# Designing a minibinder for methylisocitrate lyase

The target is methylisocitrate lyase: MIEDQVSPKRCGHTKGKAVVGRDEAFRHVRAACNARDRGRDIVIMARTDARGTDSFEEAIYRCQKFREIGADITFLEAPQSIEEMKEYCRQVEGPKLANMLEYGQTPILPPKELEAMGYSIAAYPLTLLSASIKAQQEALRRLAAEEPVDELIVDFAECRRVVGFDDYYELEEKYKGNFED

The starting binder is: MDEDERRLSELRVPGLDEDGELFAFYAKFSPNVAVIAVLNAETPEAQRDLNRALRAVVKRWRRRH

The two are predicted to dock like this:
């Protein structure tokens, strides 16, 4: 993924983030597309954060240019309404990613509605982390209160299966040399 | 369903990557949209699975257009 933010992603309520200028953003996407075209086995997804830093119209313009340069997928971060999401899908050709962040600025929609708008990907980058945090918080509260945790956890057999997954598959795959990608 | 989509369907269970870090990658492919959920996306294993899923999306999109 290629993005136009100036610095690494910041968590939480950070304000004042900026995007790089158009020429630099397009240069980065062009360089990535050139590497792919020279034989790198990569998919070029070009992300813009210009909706939050500049305007929706700037974000659309950048996504259109990313497609013209040769990006495989565009990713307009943080549209602020269903109308903006529909307009993005109408104005930008090609596969598009909807970033479904719980408690974020973008409306959360079912995959069928996203599909009907023209999205190709519904991504959930926070759901598993947020669920894990909530589960761990309750388990810790019960331990501190000297309460049972049994209903909150998997049993030992399932725990071993998940954390010992490589050993299990290594034994299962020893007949074949095709267990790797 | 192509080979990348088939492999990603087999990787829906949480597990450890090559460095022993816990990750999860989930993908569900319908004809026109892929639903993707991830835990610890920065791990090499999750990045490889993400790249495979994105390639499958591009292939499906091209078949329709």
């Amino acid at each position: 993924m290629i993005e136009d933010q100036v610095s690494p992603k910041r968590c939480g309520h950070t304000k004042g983030k900026a995007v790089v200028g158009r020429d630099e953003a397009f240069r980065h996407v062009r360089a990535a597309c050139n590497a792919r075209d020279r034989g790198r086995d990569i998919v070029i997804m070009a992300r813009t954060d210009a909706r939050g830093t500049d305007s929706f119209e700037e974000a659309i313009y950048r996504c259109q240019k990313f497609r013209e340069i040769g990006a495989d997928i565009t990713f307009l971060e943080a549209p602020q309404s269903i109308e903006e999401m529909k307009e993005y899908c109408r104005q930008v050709e090609g596969p598009k990613l909807a970033n479904m962040l719980e408690y974020g600025q973008t409306p959360i929609l079912p995959p069928k509605e996203l599909e009907a708008m023209g999205y190709s990907i519904a991504a959930y980058p926070l759901t598993l982390l947020s669920a894990s945090i909530k589960a761990q918080q309750e388990a810790l509260r019960r331990l501190a209160a000297e309460e049972p945790v049994d209903e909150l956890i998997v049993d030992f057999a399932e725990c071993r299966r998940v954390v010992g997954f490589d050993d299990y598959y290594e034994l299962e795959e020893k007949y074949k040399g095709n267990f790797e990608d | 369903m192509d080979e990348d989509e088939r492999r990603l369907s087999e990787l829906r269970v949480p597990g450890l990557d090559e460095d022993g870090e816990l990750f999860a990658f989930y993908a569900k492919f319908s004809p026109n949209v892929a639903v993707i959920a991830v835990l610890n996306a920065e791990t090499p294993e999750a990045q490889r699975d993400l790249n495979r899923a994105l390639r499958a999306v591009v292939k499906r999109w091209r078949r329709r257009h």

Every structure and binding outcome here is a computed prediction, with no laboratory measurement behind it.

## V33T/I36N

Q: On the binder's third strand, Val33 rests against the target's Glu115, Ser120 and Ile121. Ile36 packs on target Ile121 and forms backbone hydrogen bonds with Ala122 and Tyr124. Could V33T/I36N boost affinity over the parent, our best design so far?

A: No, predicted binding falls sharply, and no reliable bound structure emerges. Two polar side chains probably suit the greasy Ile121 poorly, though neither can be blamed alone.

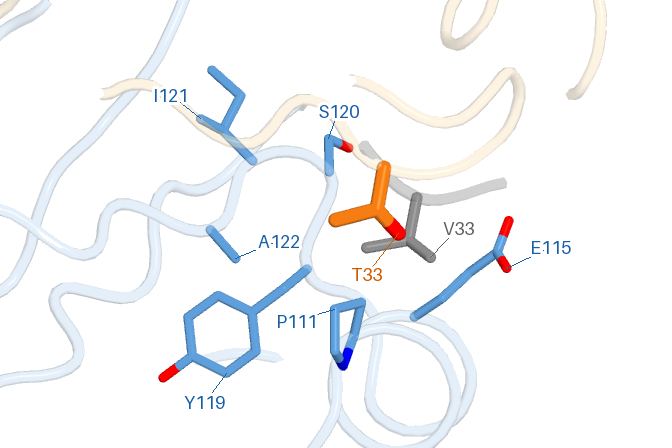
V33T (old side chain gray, new orange) beside target residues in blue, including Glu115, Ser120 and Ile121. Here and below, any dashes link polar atoms that lie close in one sampled model; the discussion ignores those that don't recur across predictions.

## P14F/V38Y

Q: Binder Pro14, on the first strand, grazes target Val162, while Val38, on the third, grazes Tyr124, Pro125 and Leu128. Would you keep P14F/V38Y or drop it?

A: Either way; predicted binding hardly shifts. Phe14 settles against Val162 and Tyr38 against Pro125, yet the added contact brings no net gain. The parent stays.

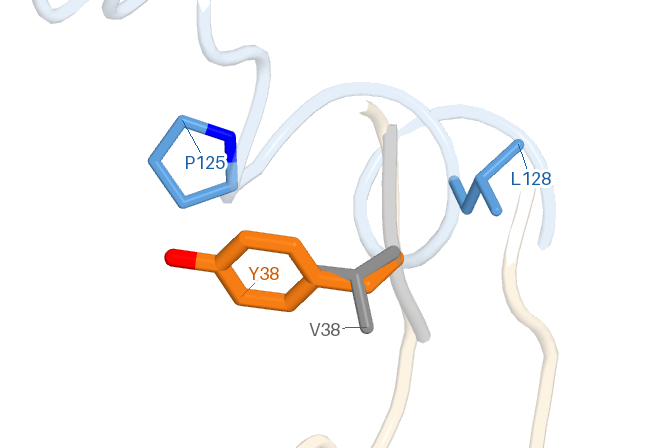
V38Y beside target Pro125 and Leu128.

## A37Y

Q: Ala37, on the binder's third strand, lightly brushes target Tyr124 and Leu128. True or false: A37Y would favor binding.

A: False; it is predicted to disfavor binding. The new ring does pack on Tyr124, so the contacts leave the loss unexplained. Perhaps tyrosine is too bulky here.

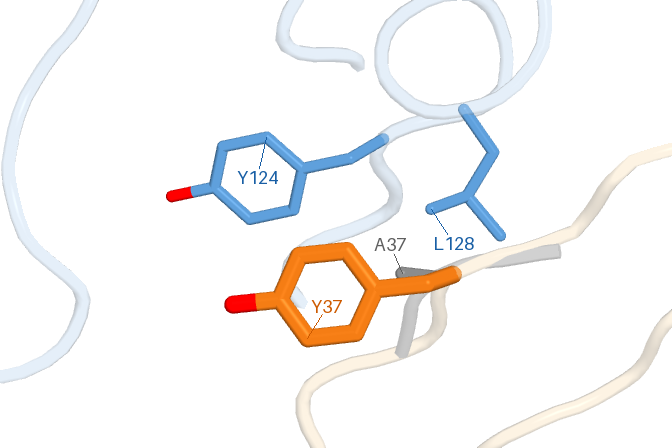
A37Y beside target Tyr124 and Leu128.

## N51H

Q: Asn51, in the binder's second helix, only skims the target loop of Asp41, Ile42 and Val43. Is N51H a downgrade from the parent?

A: No, it is a predicted upgrade and becomes the parent. His51 packs against Asp41 and hydrogen bonds to its backbone, while binder Asn32 gains a backbone hydrogen bond to target Glu115. The ring probably helps by offering both a flat surface and a polar partner.

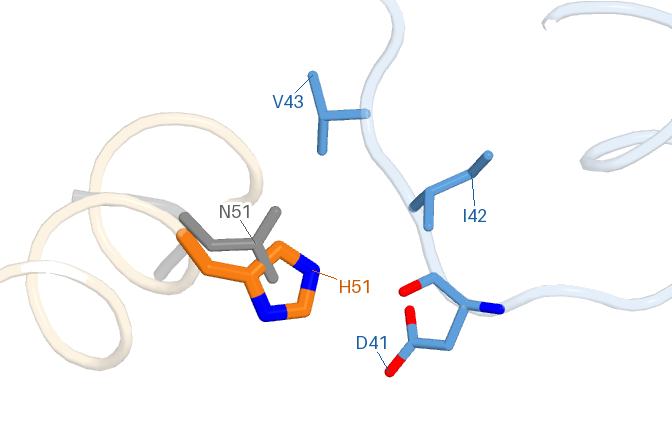
N51H beside target Asp41, Ile42 and Val43.

## P14I/A34L

Q: Binder Pro14 grazes target Val162, and third-strand Ala34 pairs its backbone with target Ser120 and Ala122. Could P14I/A34L boost affinity?

A: Yes, predicted binding improves, and both swaps are carried forward. Ile14 packs on Val162, and Leu34 preserves the pairing. Binder Val33, Ala37 and Arg55 gain packing on target Ala122, Leu128 and Val43, respectively, though Asn32 loses its backbone bond. The binder may sit more snugly, but we cannot tell which swap is responsible.

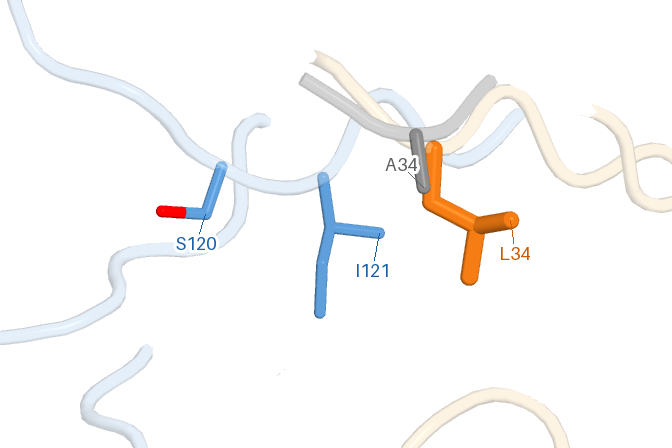
A34L beside target Ser120 and Ile121.

## D17S

Q: Asp17, on the binder's first strand, has no lasting contact with the target. Would you keep D17S or drop it?

A: Either way; modelled binding is about level. Serine makes no lasting contact either, so this charge seems unimportant. The parent stands.

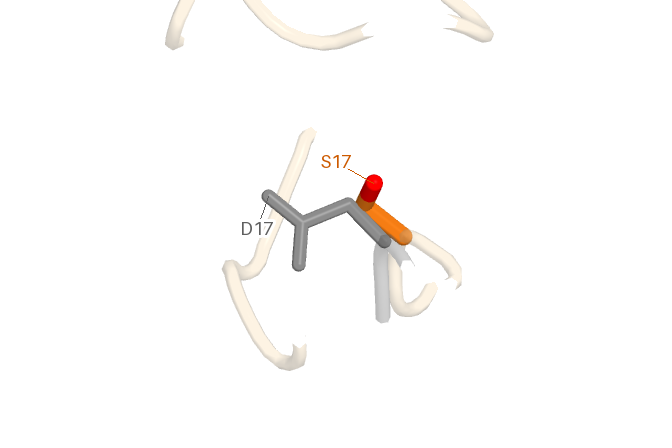
D17S, with no target residue near enough to draw.

## P31G

Q: Pro31, in a binder loop, just brushes target Glu115. True or false: P31G would favor binding.

A: False; predicted binding is essentially unaffected, and the swap is set aside. Gly31 also just brushes Glu115. Neighboring Asn32 regains its backbone bond to that residue, evidently without much benefit.

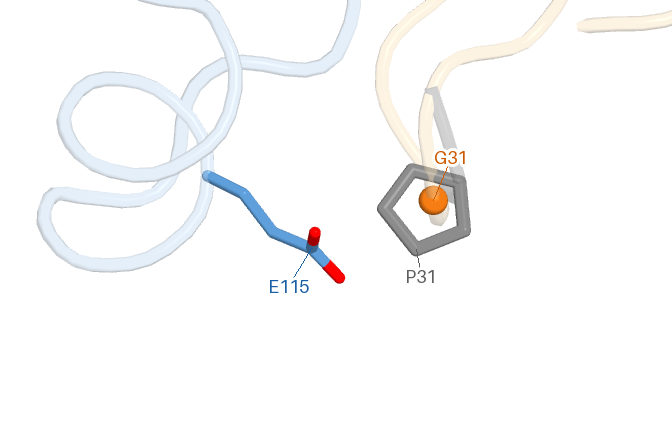
P31G beside target Glu115.

## D49H

Q: Asp49 lies in the binder's second helix and holds no steady target contact. Should we consider D49H a downgrade?

A: No, the prediction is a lateral move, so the parent is unchanged. Unlike His51, this histidine finds no partner on the target, which probably explains the difference.

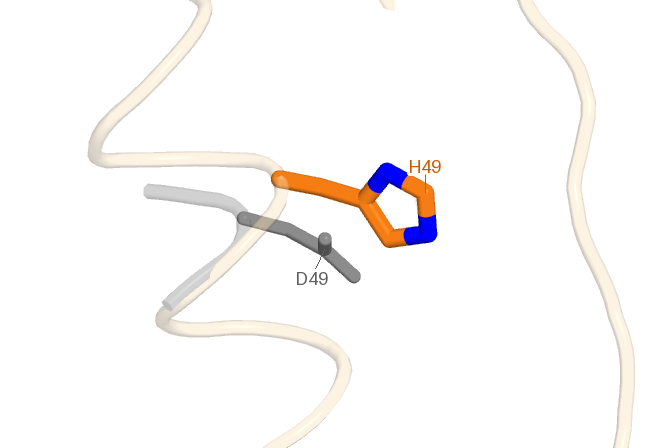
D49H, with no target residue within drawing range.

## R12W/V33S

Q: Binder loop residue Arg12 skims the target from Arg161 to Gly164. Val33 now packs on target Glu115, Ser120, Ile121 and Ala122. Could R12W/V33S boost affinity?

A: No, predicted binding drops. Trp12 finds no stable contact. Ser33 hydrogen bonds to Glu115 and the Tyr119 backbone, but of valine's packing partners it keeps only Glu115, and binder Ile36 loses its packing on Ile121. The polar bonds may not repay the lost burial, though Trp12 could contribute.

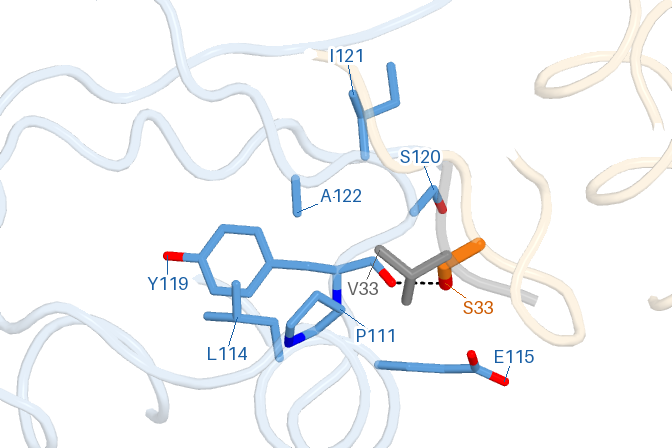
V33S among target residues including Glu115, Tyr119 and Ile121.

## R12K/N32A/L54K

Q: In the binder, Arg12 skims the target around Val162, loop residue Asn32 hydrogen bonds to and packs on Glu115, and second-helix Leu54 covers Val43, Met45 and Ile73. Would you keep R12K/N32A/L54K or drop it?

A: Drop it; modelled binding suffers. Lys12 has no steady contact, Ala32 keeps only the packing, and binder His51 loses its bond to the Asp41 backbone. Lys54 retains leucine's partners but brings a charge to a hydrophobic patch. That and the lost bonds are plausible, inseparable causes.

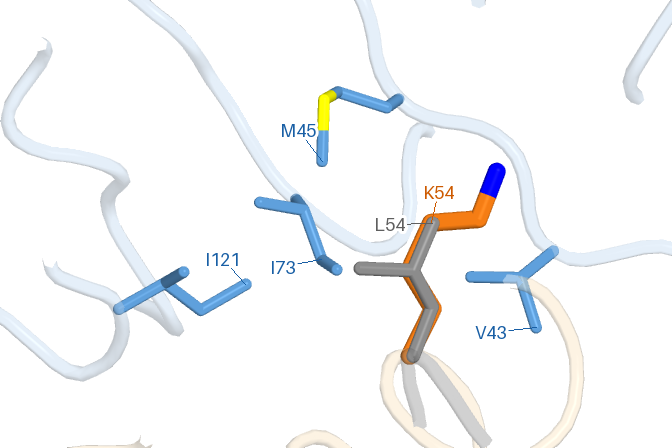
L54K beside target Val43, Met45, Ile73 and Ile121.

## L34E/I36A

Q: Binder Leu34 and Ile36 pair their backbones with target Ser120, Ala122 and Tyr124, and Ile36 also packs on Ile121. True or false: L34E/I36A would favor binding.

A: False; predicted binding is far weaker. The backbone bonds survive and binder Val57 gains target Pro95, but Ala36 no longer packs on Ile121, and Val33 loses Ala122. Strand pairing apparently needs support from nonpolar side chains, and this design shrinks one and replaces another with a charge.

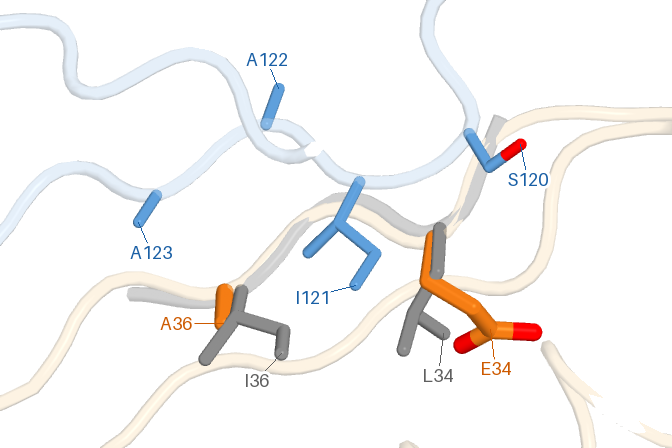
L34E/I36A beside the target stretch from Ser120 to Ala123.

## I14L/L34F/V58Y

Q: Binder Ile14 rests on target Val162, Leu34 pairs with Ser120 and Ala122, and second-helix Val58 packs on Ile73. Would I14L/L34F/V58Y count as a downgrade?

A: Yes, a large predicted downgrade. Leu14 and Phe34 keep the old contacts, but Tyr58 lies on Asp72 instead of Ile73, and binder Arg62 loses its salt bridge to Asp72. Binder Ile36 leaves Ile121, His51 trades Asp41 packing for Val43, and Val57 gains Ser120. The two aromatic rings may crowd the interface.

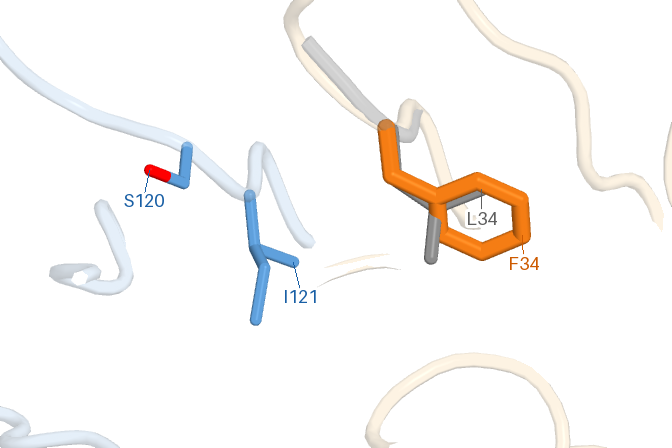
L34F beside target Ser120 and Ile121.

## A41P

Q: The binder's Ala41 sits in a loop without any persistent target contact. Could A41P boost affinity?

A: No, binding is expected to stay level, and we retain the parent. Proline does not engage the target either, and the loop seems to tolerate its rigidity.

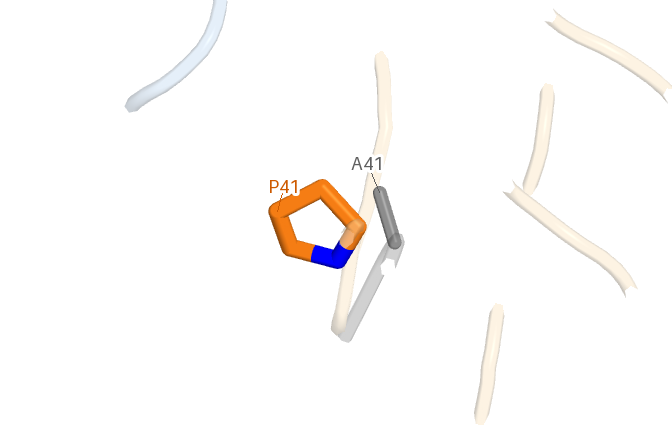
A41P, too far from the target for any of its residues to appear.

## R12P/P31G/T43V

Q: In the binder's loops, Arg12 skims the target around Val162, Pro31 brushes Glu115, and Thr43 has no steady partner. Would you keep R12P/P31G/T43V or drop it?

A: Keep it; predicted binding improves, giving a new parent. Pro12 and binder Val43 make no lasting target contact, and Gly31 still only brushes Glu115. Asn32 recovers its backbone bond, but P31G alone did that without a gain. The contacts do not explain this result; a change in loop shape might.

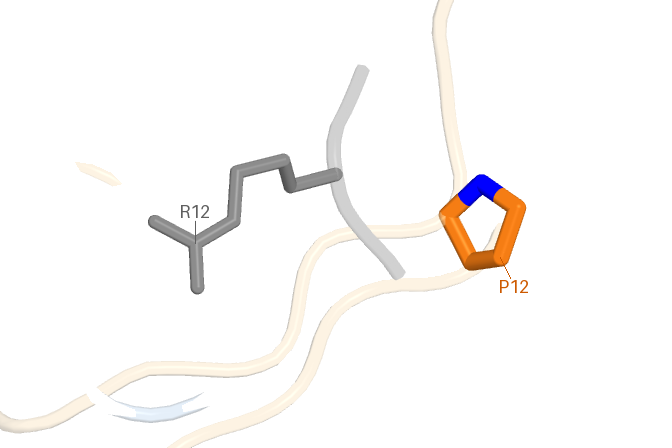
R12P, with the old binder laid onto the new pose and no target residue near enough to draw.

## I14L/V33I/W61L

Q: Binder Ile14 packs on target Val162, and Val33 on Pro111, Glu115 and Ser120 through Ala122. Trp61, in the second helix, covers target Gly94 and Pro95. True or false: I14L/V33I/W61L would favor binding.

A: False; it is predicted to weaken binding. Leu14 keeps Val162, Ile33 adds Leu114 and Tyr119 but loses Ala122, and Leu61 holds only Pro95. Binder His51 gains Val43, while Ser30 loses Pro111 and Asn32 loses packing and a hydrogen bond at Glu115. Extra bulk at 33 may displace the neighboring loop, and leucine covers less than tryptophan.

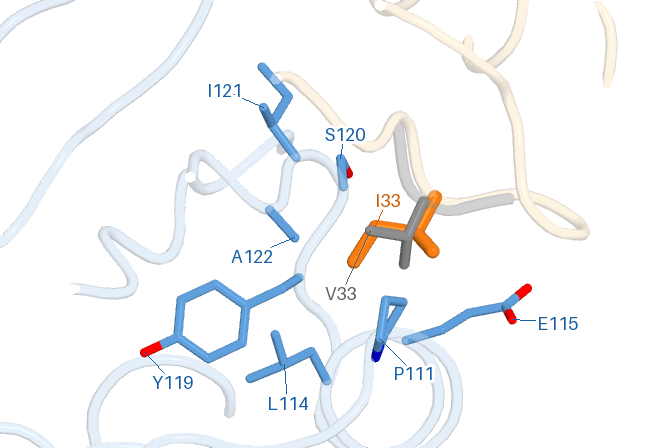
V33I among target residues including Leu114, Glu115, Tyr119 and Ala122.

## What the target wants

The best design carries R12P/P14I/P31G/A34L/T43V/N51H. It is predicted to bind far better than the start, with a confidently modelled interface: MDEDERRLSELPVIGLDEDGELFAFYAKFSGNVLVIAVLNAEVPEAQRDLHRALRAVVKRWRRRH

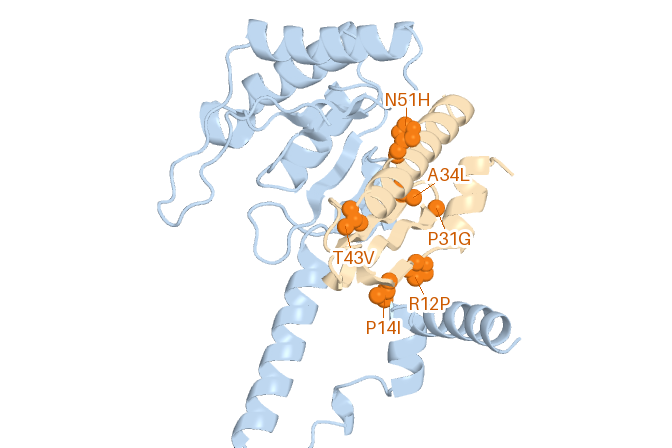
The final complex, target pale blue and binder pale orange, with side chains changed from the start as orange spheres.

The predictions favor a binder strand whose backbone, at positions 34 and 36, pairs with target Ser120, Ala122 and Tyr124. Its preferred side chains are nonpolar and modest in size: Val33 and Ile36 against target Ile121, leucine at 34, and a small residue at 37. Binder Val35 and Leu39, never varied, extend the packing to Pro111, Tyr124, Leu128 and Leu129, while Ile14 and Leu16 cover Val162 and Val163.

On the second helix, the models favor hydrophobic Leu54 and Val58 over the target's patch around Ile73, and a broad Trp61 over Gly94 and Pro95. Polar groups meet the target's acidic residues: His51 and Arg55 at Asp41, Arg62 at Asp72, and Asn32 at Glu115.

The predictions argue against tyrosine at 37 and, less certainly because the swaps came in groups, against polar or charged residues at 33, 34, 36 and 54, alanine at 36, and aromatic rings at 34 and 58. An added contact or hydrogen bond does not by itself ensure better predicted binding.